# Antibody recognition of an acidic surface on an Actinomycetota toxin

A surface crowded with carboxylates poses a problem of solvation. Each acidic side chain that a binder covers gives up water and needs a hydrogen bond or countercharge in return, while the nonpolar patches between them call for a close fit. The site considered here, on a toxin from Actinomycetota, is such a surface, built mostly from strands and loops.

The target sequence, which may be one domain of the toxin, is: MEIRSSARKHGVSDADMRHAVEYAVHEGEIDDDAPWRVLYLGPDTAGNLLEVITVEDDDGDEVVIHAMKMRPKYFPLLARGR

The starting antibody Fv is: VH: QVQLQESGPGLVKPSETLSLTCTVSGFIATSPRLHWVRQAPGKGLEWLGVITILEKTDYNTPFTSRLTISVDTSKNQFSLKLSSVTAADTAVYYCARNKVRTIFHWGQGTLVTVSS VL: EIVLTQSPDFQSVTPKEKVTITCRASQSVSNKLHWYQQKPDQSPKLLIKHISKSLSGIPSRFSGSGSGTDFTLTINSLEAEDAATYYCQQNDETPYTFGQGTKLEIK

In silico complex, binder last:
């Protein structure tokens, strides 16, 4: 999984981004068409919830383009699986 | 792990409606892009259609008049309905979802036999 | 509709031989060409996406190549566990389509 410089803008480490994706409690597409973004909601290595967004590049590799502390607007997605 | 499970009657009478459910479980994948694919015994894979995250549907041309794909987002359940079935609709039916842009996760498939 | 034509339909193969399966599209599909393996009584498994990108856990003996309309799946040293049916699939435009399949058996 490649990490774009834009994803580091909010100070989330590469290790914490990878942890949040690996242990995500939500994974879902957010676009019907290009750019084909995927939203992950998952814990960093300390257990704090992050929002992480990826895209697929032209070569088919998943690339992290956004990561930060999860915003409250995503709380409903954590409740849907109950 | 995301898991997909097809369920429904294994036997359907001709002229009736084939009705299947796909349940998505594991960590939450609410409103995923979900495809239905079938495979007649001893034959190749046939794409039936997709429902998108905005609940838009797109159906393979031969099925546009008989096929309905829908979702109940509160249950993470997807449905396939195929009306006016004949023996030609006997197949293993799979639900499958994308990882990013490519179909990656497949259910185990369920055989539906159309017979009197 | 984009028709994908595979060749051969069937091949009986000796272990350790190189196997080549072709897929021809009726029009360009750009890099939106993918390969699936299906063993008997199993669901399809994605092997290669976007012509040549191998998935994690796929043996290195599997490789893909091609462009536009002509694509190839190669198994460089066939193993007994590779006996399966292989499908190419395009998702450049709906309806998405599969090739008719290529069945490999072990001699």
């Amino acid at each position: 999984m490649e990490i774009r410089s834009s994803a580091r803008k909010h100070g989330v480490s590469d290790a914490d981004m990878r942890h949040a994706v690996e242990y995500a409690v939500h994974e879902g597409e957010i676009d019907d068409d290009a750019p084909w973004r995927v939203l992950y909601l998952g814990p960093d290595t300390a257990g704090n919830l992050l929002e992480v967004i990826t895209v697929e590049d032209d070569d088919g590799d998943e690339v992290v383009i956004h990561a930060m502390k999860m915003r409250p607007k995503y709380f409903p997605l954590l409740a849907r699986g109950r | 792990q995301v898991q997909l499970q097809e369920s429904g009657p294994g036997l359907v009478k001709p002229s009736e409606t084939l009705s299947l459910t796909c349940t998505v479980s594991g960590f939450i994948a609410t409103s995923p892009r979900l495809h239905w694919v079938r495979q007649a015994p001893g034959k190749g894979l046939e794409w039936l259609g997709v429902i998108t995250i905005l609940e838009k549907t797109d159906y393979n041309t031969p099925f546009t008049s008989r096929l309905t794909i829908s979702v109940d987002t509160s249950k993470n359940q997807f449905s396939l309905k195929l009306s006016s079935v004949t023996a030609a609709d006997t197949a293993v039916y799979y639900c499958a979802r994308n990882k990013v842009r490519t179909i990656f996760h497949w259910g185990q498939g369920t055989l539906v036999t159309v017979s009197s | 509709e984009i028709v994908l034509t595979q060749s051969p339909d069937f091949q009986s193969v000796t272990p350790k031989e190189k196997v080549t399966i072709t897929c021809r599209a009726s029009q360009s599909v750009s890099n939106k060409l993918h390969w699936y393996q299906q063993k008997p009584d199993q669901s399809p498994k994605l092997l290669i996406k976007h012509i040549s990108k191998s998935l994690s856990g796929i043996p290195s003996r599997f490789s893909g190549s091609g462009s536009g309309t002509d694509f190839t799946l190669t198994i460089n040293s066939l193993e007994a566990e590779d006996a399966a049916t292989y499908y190419c699939q395009q998702n450049d435009e709906t309806p998405y389509t599969f090739g008719q399949g290529t069945k490999l058996e072990i001699k």

All structures and binding outcomes described here are computed, and none is measured. Binder residues carry H: for the heavy chain or L: for the light chain, and target residues have no prefix. Numbering is sequential along each chain and follows no antibody scheme. Each trial edits the template, the best design so far, and is compared with it.

In the starting complex, CDR-H1 and CDR-H2 lie along the target from H26 to D32. CDR-H3 covers W36, V38 and E56, and the light chain meets the stretch from E56 to D61.

## CDR-H1 and the charged contacts at E29 and E56

Trial 1 is H:R33->N, for which the model expects binding to fall. In the template, this CDR-H1 arginine forms a salt bridge with E29, lies against D32 and hydrogen-bonds to its backbone. Asparagine is neutral and much shorter, so it probably cannot span these partners, although the variant's pose is too uncertain to show this.

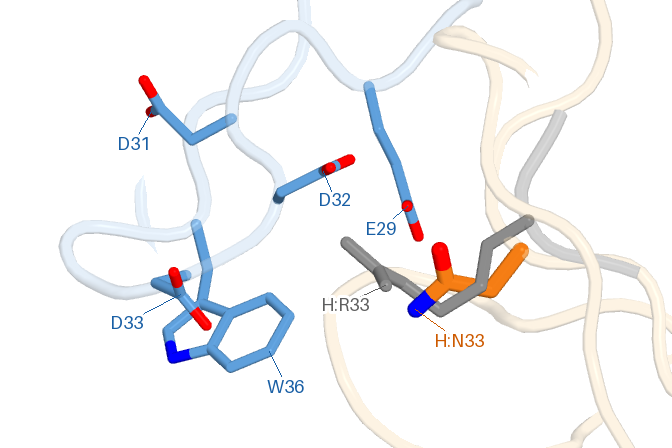
H:R33->N is overlaid on the template pose near E29 and D32, with the old side chain in gray, the new one in orange and target residues in blue. Throughout, dashed lines are the polar contacts of just the one model drawn; the text goes by what most predictions agree on, which may be fewer bonds.

I'd call trial 2, H:I28->L, a predicted loser for binding the target. The isoleucine, also in CDR-H1, only grazes V25, H26 and E27, and the leucine cannot be placed reliably. Such marginal contacts do not explain the loss.

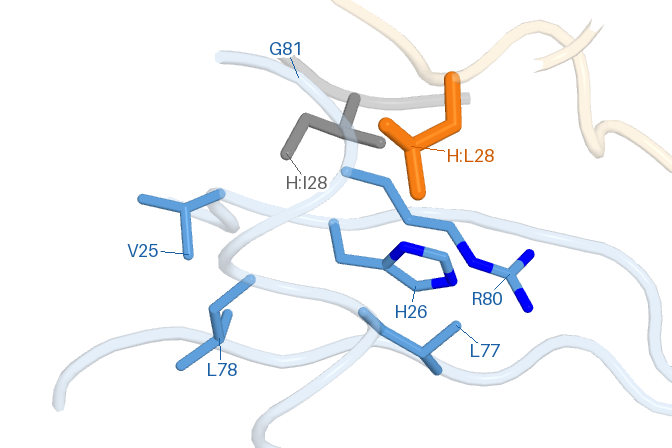
H:I28->L is overlaid on the template pose near V25, H26, L77 and L78.

With H:K56->I + L:K49->P in trial 3, binding is expected to decrease relative to the template. H:K56 in CDR-H2 merely brushes D32, whereas the framework residue L:K49 forms a salt bridge with the target's E56. No dependable pose emerges. Both edits remove positive charge facing an acidic surface, and proline may also distort the backbone, but these effects cannot be separated.

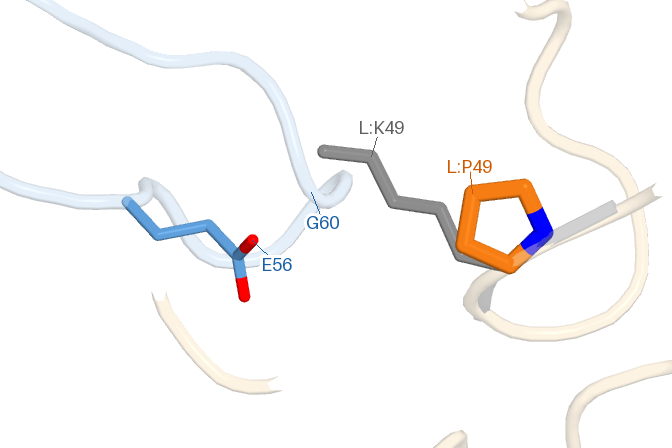
L:K49->P is overlaid on the template pose beside E56 and G60.

## CDR-H3 and the contacts on either side

For H:V100->L + H:R101->M in trial 4, the model expects binding to rise. The leucine keeps the valine's contacts with V38 and E56 and extends to E62. The methionine gives up the arginine's salt bridge but rests against both W36 and E56, while L:K49 and L:K53 settle against G60. Since L:K49 still pairs with E56, nonpolar packing may be worth more in CDR-H3 than another countercharge. Neither edit is isolated, and both enter the template.

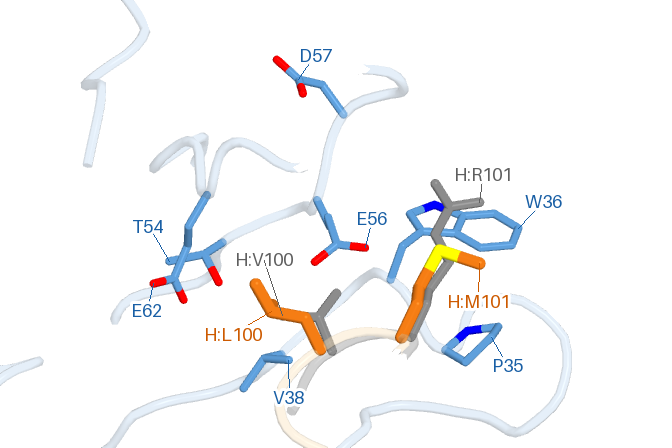
H:V100->L + H:R101->M is shown with W36, V38, E56 and E62.

Trial 5 applies H:I28->L to this new template, and I'd call it a heavy loser in predicted binding. The isoleucine now skims H26, L77, L78 and G81, and the leucine again has no trustworthy placement. Moving the side-chain branch away from the backbone might alter the loop's shape, but the contacts do not account for so large a loss.

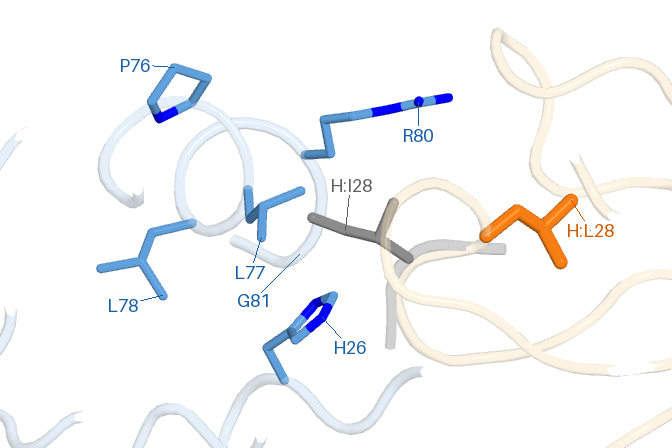
H:I28->L is overlaid on the template pose near H26, L77, L78 and G81.

Once H:F27->R + L:K49->T is made in trial 6, binding is expected to decrease sharply. In the template, H:F27 lies against E27, while L:K49 pairs with E56 and both contacts G60 and hydrogen-bonds to its backbone. The variant's pose is unresolved. Threonine lacks the charge and reach of lysine, and arginine replaces an aromatic ring with a flexible chain, so either edit could be costly.

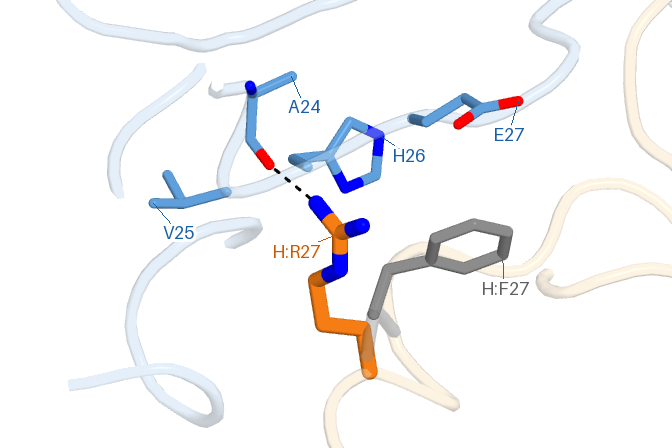
H:F27->R is shown with A24, V25, H26 and E27.

## CDR-H2, CDR-L2 and the CDR-H1 rim

For H:I28->L + H:T52->D in trial 7, the model expects binding to fall steeply. H:I28 is peripheral, but H:T52 in CDR-H2 sits against D32 and hydrogen-bonds to it. Aspartate would replace that hydroxyl with a carboxylate facing another carboxylate. Repulsion is plausible, though there is no reliable pose, and the leucine edit alone is already very unfavorable on this template.

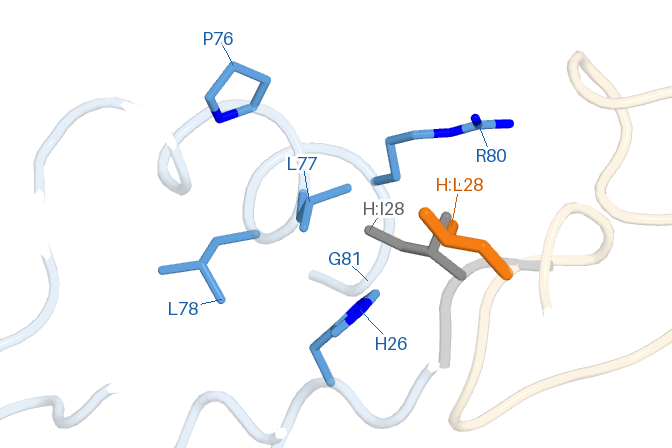
H:I28->L is overlaid on the template pose near H26, L77, R80 and G81.

I'd call H:T52->K + H:M101->R, trial 8, a loser in modelled binding. The arginine recovers its salt bridge with E56, but the lysine loses the threonine's hydrogen bond and scarcely meets D32. That aspartate also loses its hydrogen bonds with H:R33 and the H:I53 backbone, along with its packing against H:L54. Added positive charge apparently does not make up for a disturbed fit around D32.

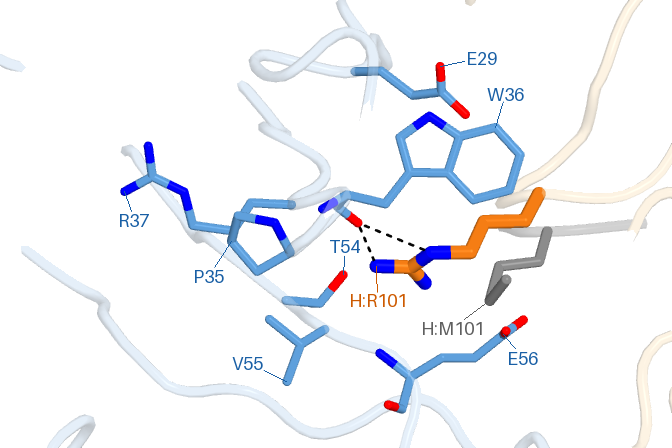
H:M101->R is shown with P35, W36 and E56.

With L:K53->T in trial 9, binding is expected to drop far below that of the template. This CDR-L2 lysine lies along G60 and D61 and forms a salt bridge with D61. The threonine variant cannot be positioned with confidence. Because the edit stands alone, the loss belongs to this position, most likely because a short, neutral side chain cannot keep the ion pair.

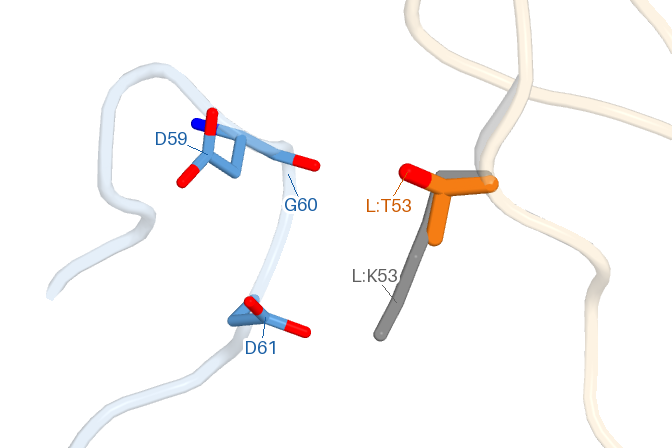
L:K53->T is overlaid on the template pose beside D59, G60 and D61.

Trial 10 is H:F27->H + H:I28->L, for which the model expects binding to fall. The phenylalanine's packing against E27 gives way to faint histidine contacts with A24, V25 and H26. The leucine only brushes V25, H26 and E27, no longer reaching L77, L78 or G81, and H:P32 comes to rest against E29. CDR-H1 seems to shift without finding an equally good seat.

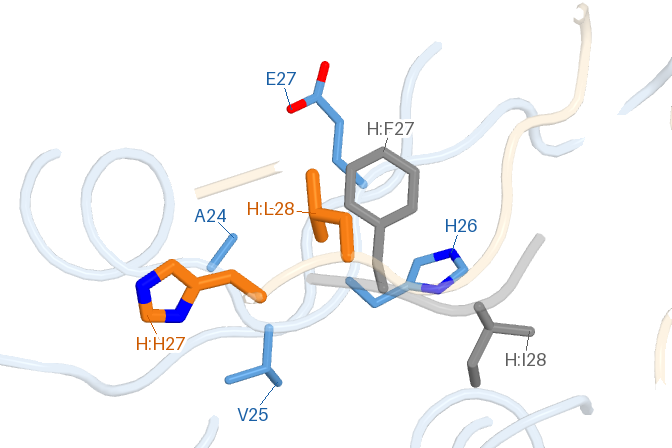
H:F27->H + H:I28->L is shown near A24, V25, H26 and E27, with the template overlaid on the new pose.

In trial 11, I'd call H:T52->H + H:I53->K a predicted loser by a wide margin. In the template, H:I53 lies across the target from E29 to D32, and both its backbone and H:T52 hydrogen-bond to D32. The new side chains have no secure placement. A bulky ring and a long cation may simply fit this closely held loop poorly, however acidic it is.

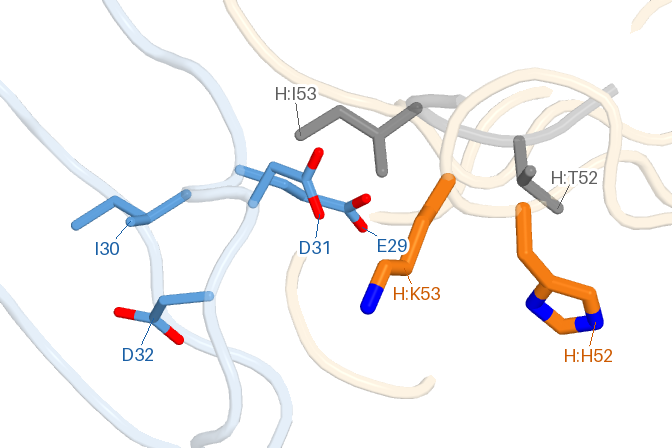
H:T52->H + H:I53->K is shown with E29, I30, D31 and D32.

Once H:K99->F + L:K53->R is made in trial 12, binding is expected to decrease greatly. H:K99 in CDR-H3 has only a glancing contact with E27, while L:K53 supplies the salt bridge to D61. The variant's geometry is uncertain. Arginine keeps the charge, so its larger head group may fit badly, or the cost may lie in placing phenylalanine near E27.

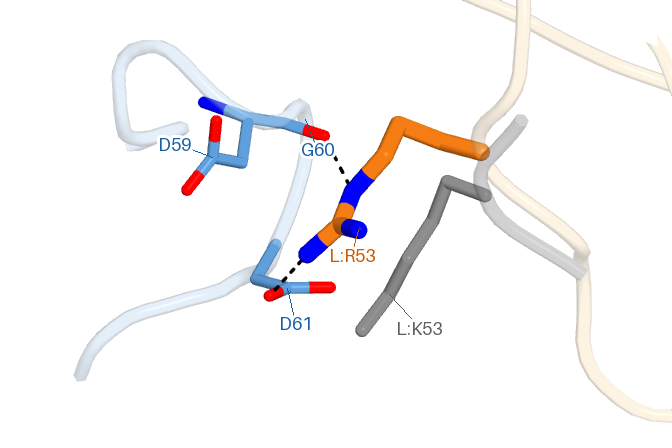
L:K53->R is shown with D59, G60 and D61.

For H:T52->V + H:I53->M in trial 13, the model expects a large fall in binding. Valine resembles threonine in shape but lacks the hydroxyl that bonds to D32, and methionine is more flexible than the isoleucine covering E29 to D32. Either difference could loosen CDR-H2, and no credible pose is available to distinguish them.

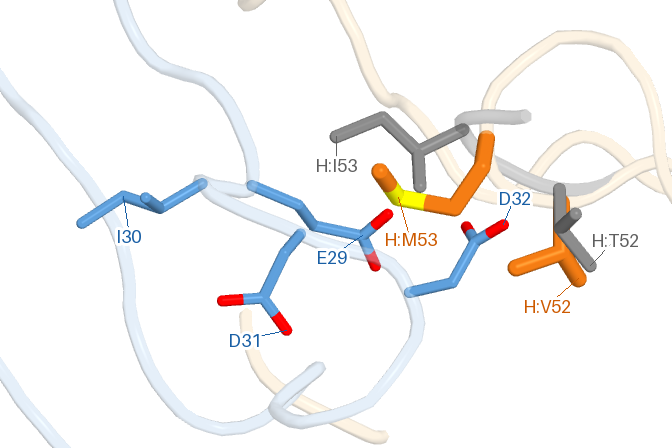
H:T52->V + H:I53->M is overlaid on the template pose near E29, I30, D31 and D32.

## The heavy-chain loops along E27 to D32 and at E56

I'd call trial 14, H:I28->V + H:R33->G, a severe loser for predicted binding. Valine shortens a side chain that hardly reaches the target, while glycine removes the group that pairs with E29 and bonds to the D32 backbone. The resulting complex is poorly defined. Trial 1 makes loss of the arginine a likely contributor, without clearing the valine.

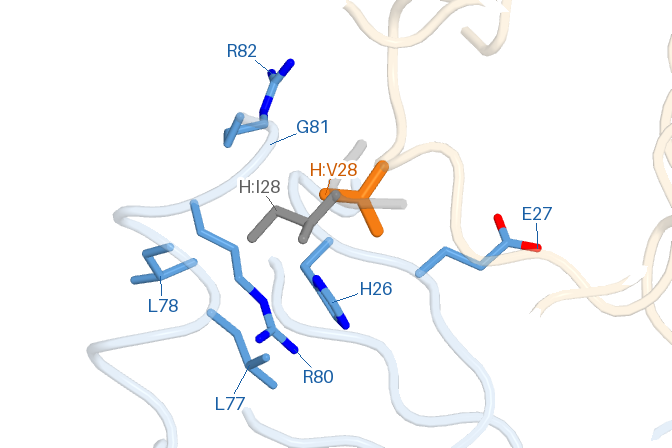
H:I28->V is shown with H26, L77, L78 and G81.

With H:I28->L + H:L54->S in trial 15, binding is expected to increase relative to the template. H:L54 presses a hydrocarbon side chain against D32 and bonds to it only through the backbone. Serine also hydrogen-bonds to D32, and its small hydroxyl side chain is plausibly a better neighbor for a carboxylate. H:L28 lightly touches H26 and G81, and H:I53 loses its packing against D31. The earlier losses with H:I28->L alone point toward the serine, but it is never tried separately and the edits may depend on each other. Both enter the template.

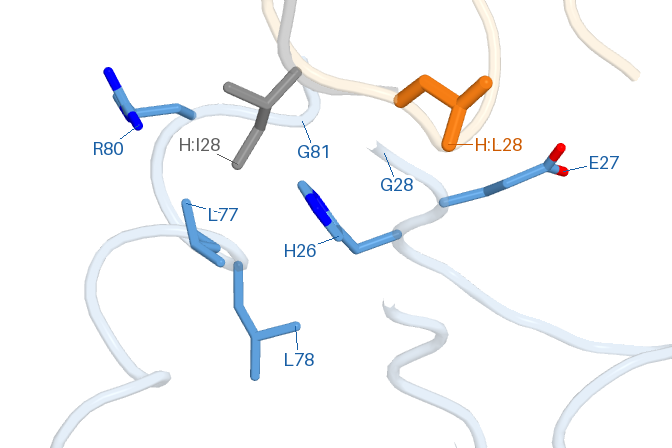
H:I28->L is shown with H26, L77, R80 and G81.

For H:P32->H in trial 16, the model expects binding to rise greatly. Proline only skirts E29, whereas histidine lies against E27 and G28 and hydrogen-bonds to the E27 backbone. Nearby, the H:R33 backbone gains a hydrogen bond to E29, H:I53 regains D31, and H:R97 in CDR-H3 forms a salt bridge with E27, although L:K53 draws away from G60. Replacing the rigid proline probably lets CDR-H1 settle along the target strand while adding a polar ring to engage it. The edit is carried forward.

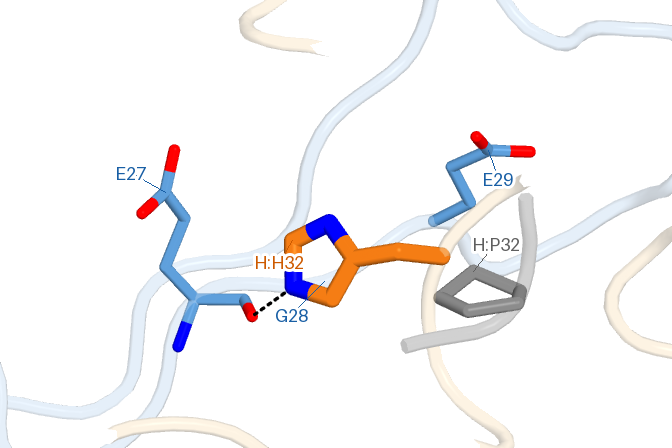
H:P32->H is shown with E27, G28 and E29.

Trial 17 is H:I53->A + H:L100->I, which I'd call a major loser in computed binding. Alanine gives up the packing across E29, I30 and D31 and the backbone hydrogen bond to D32, keeping only a faint contact with E29. H:I100 still meets E56 and E62, as the leucine does. Elsewhere, H:L28 loses its packing against L77, H:H32 trades G28 for E29, and H:R33 trades P35 for W36. A new salt bridge from H:K56 to D32 does not compensate. The contacts suggest the alanine as the main cost, though neither edit is isolated.

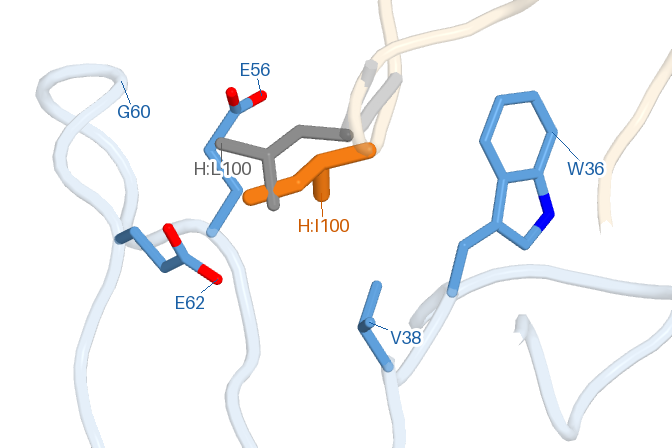
H:L100->I is shown with W36, V38, E56 and E62.

## The interface as a whole

The best design is that of trial 16, which carries H:I28->L + H:P32->H + H:L54->S + H:V100->L + H:R101->M. It is predicted to bind far better than the start, and its interface is modelled with confidence.

Its sequence is: VH: QVQLQESGPGLVKPSETLSLTCTVSGFLATSHRLHWVRQAPGKGLEWLGVITISEKTDYNTPFTSRLTISVDTSKNQFSLKLSSVTAADTAVYYCARNKLMTIFHWGQGTLVTVSS VL: EIVLTQSPDFQSVTPKEKVTITCRASQSVSNKLHWYQQKPDQSPKLLIKHISKSLSGIPSRFSGSGSGTDFTLTINSLEAEDAATYYCQQNDETPYTFGQGTKLEIK

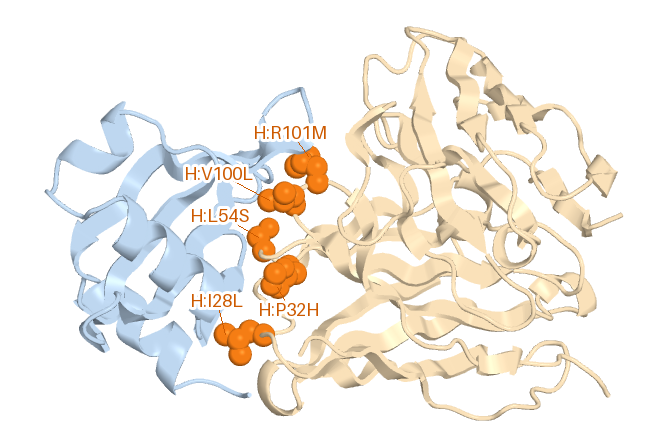
The whole final complex is shown with the target in pale blue, the binder in pale orange and the side chains that differ from the start as orange spheres.

Along E27 to D32, the predictions favor closely fitted hydrogen bonding supported by well-placed cations. Histidine at H:32, the clearest gain from a single edit, engages the E27 backbone, while H:R33 pairs with E29 and H:R97 with E27. Around D32, the favored arrangement is a branched hydrophobic residue, H:I53, between the small hydroxyl side chains of H:T52 and H:S54.

Over W36, E56 and E62, the predictions favor the nonpolar pair H:L100 and H:M101, with the light chain supplying the polar partners. L:K49 and L:H50 engage E56, L:N31 bonds to the D58 backbone, and L:K53 pairs with D61. At the rim, H:L28 lies against L77, R80 and G81 in the final complex, but this leucine is favored only in the company of H:S54.

The predictions argue most directly against replacing H:R33 or L:K53 with short, neutral residues. Evidence from paired edits also discourages removing H:F27 or L:K49, taking the hydroxyl from H:T52, or exchanging H:I53 for a smaller, more flexible or charged side chain. Acidic as this site is, positive charge appears to help predicted binding only where it reaches a carboxylate without disturbing the fit around it.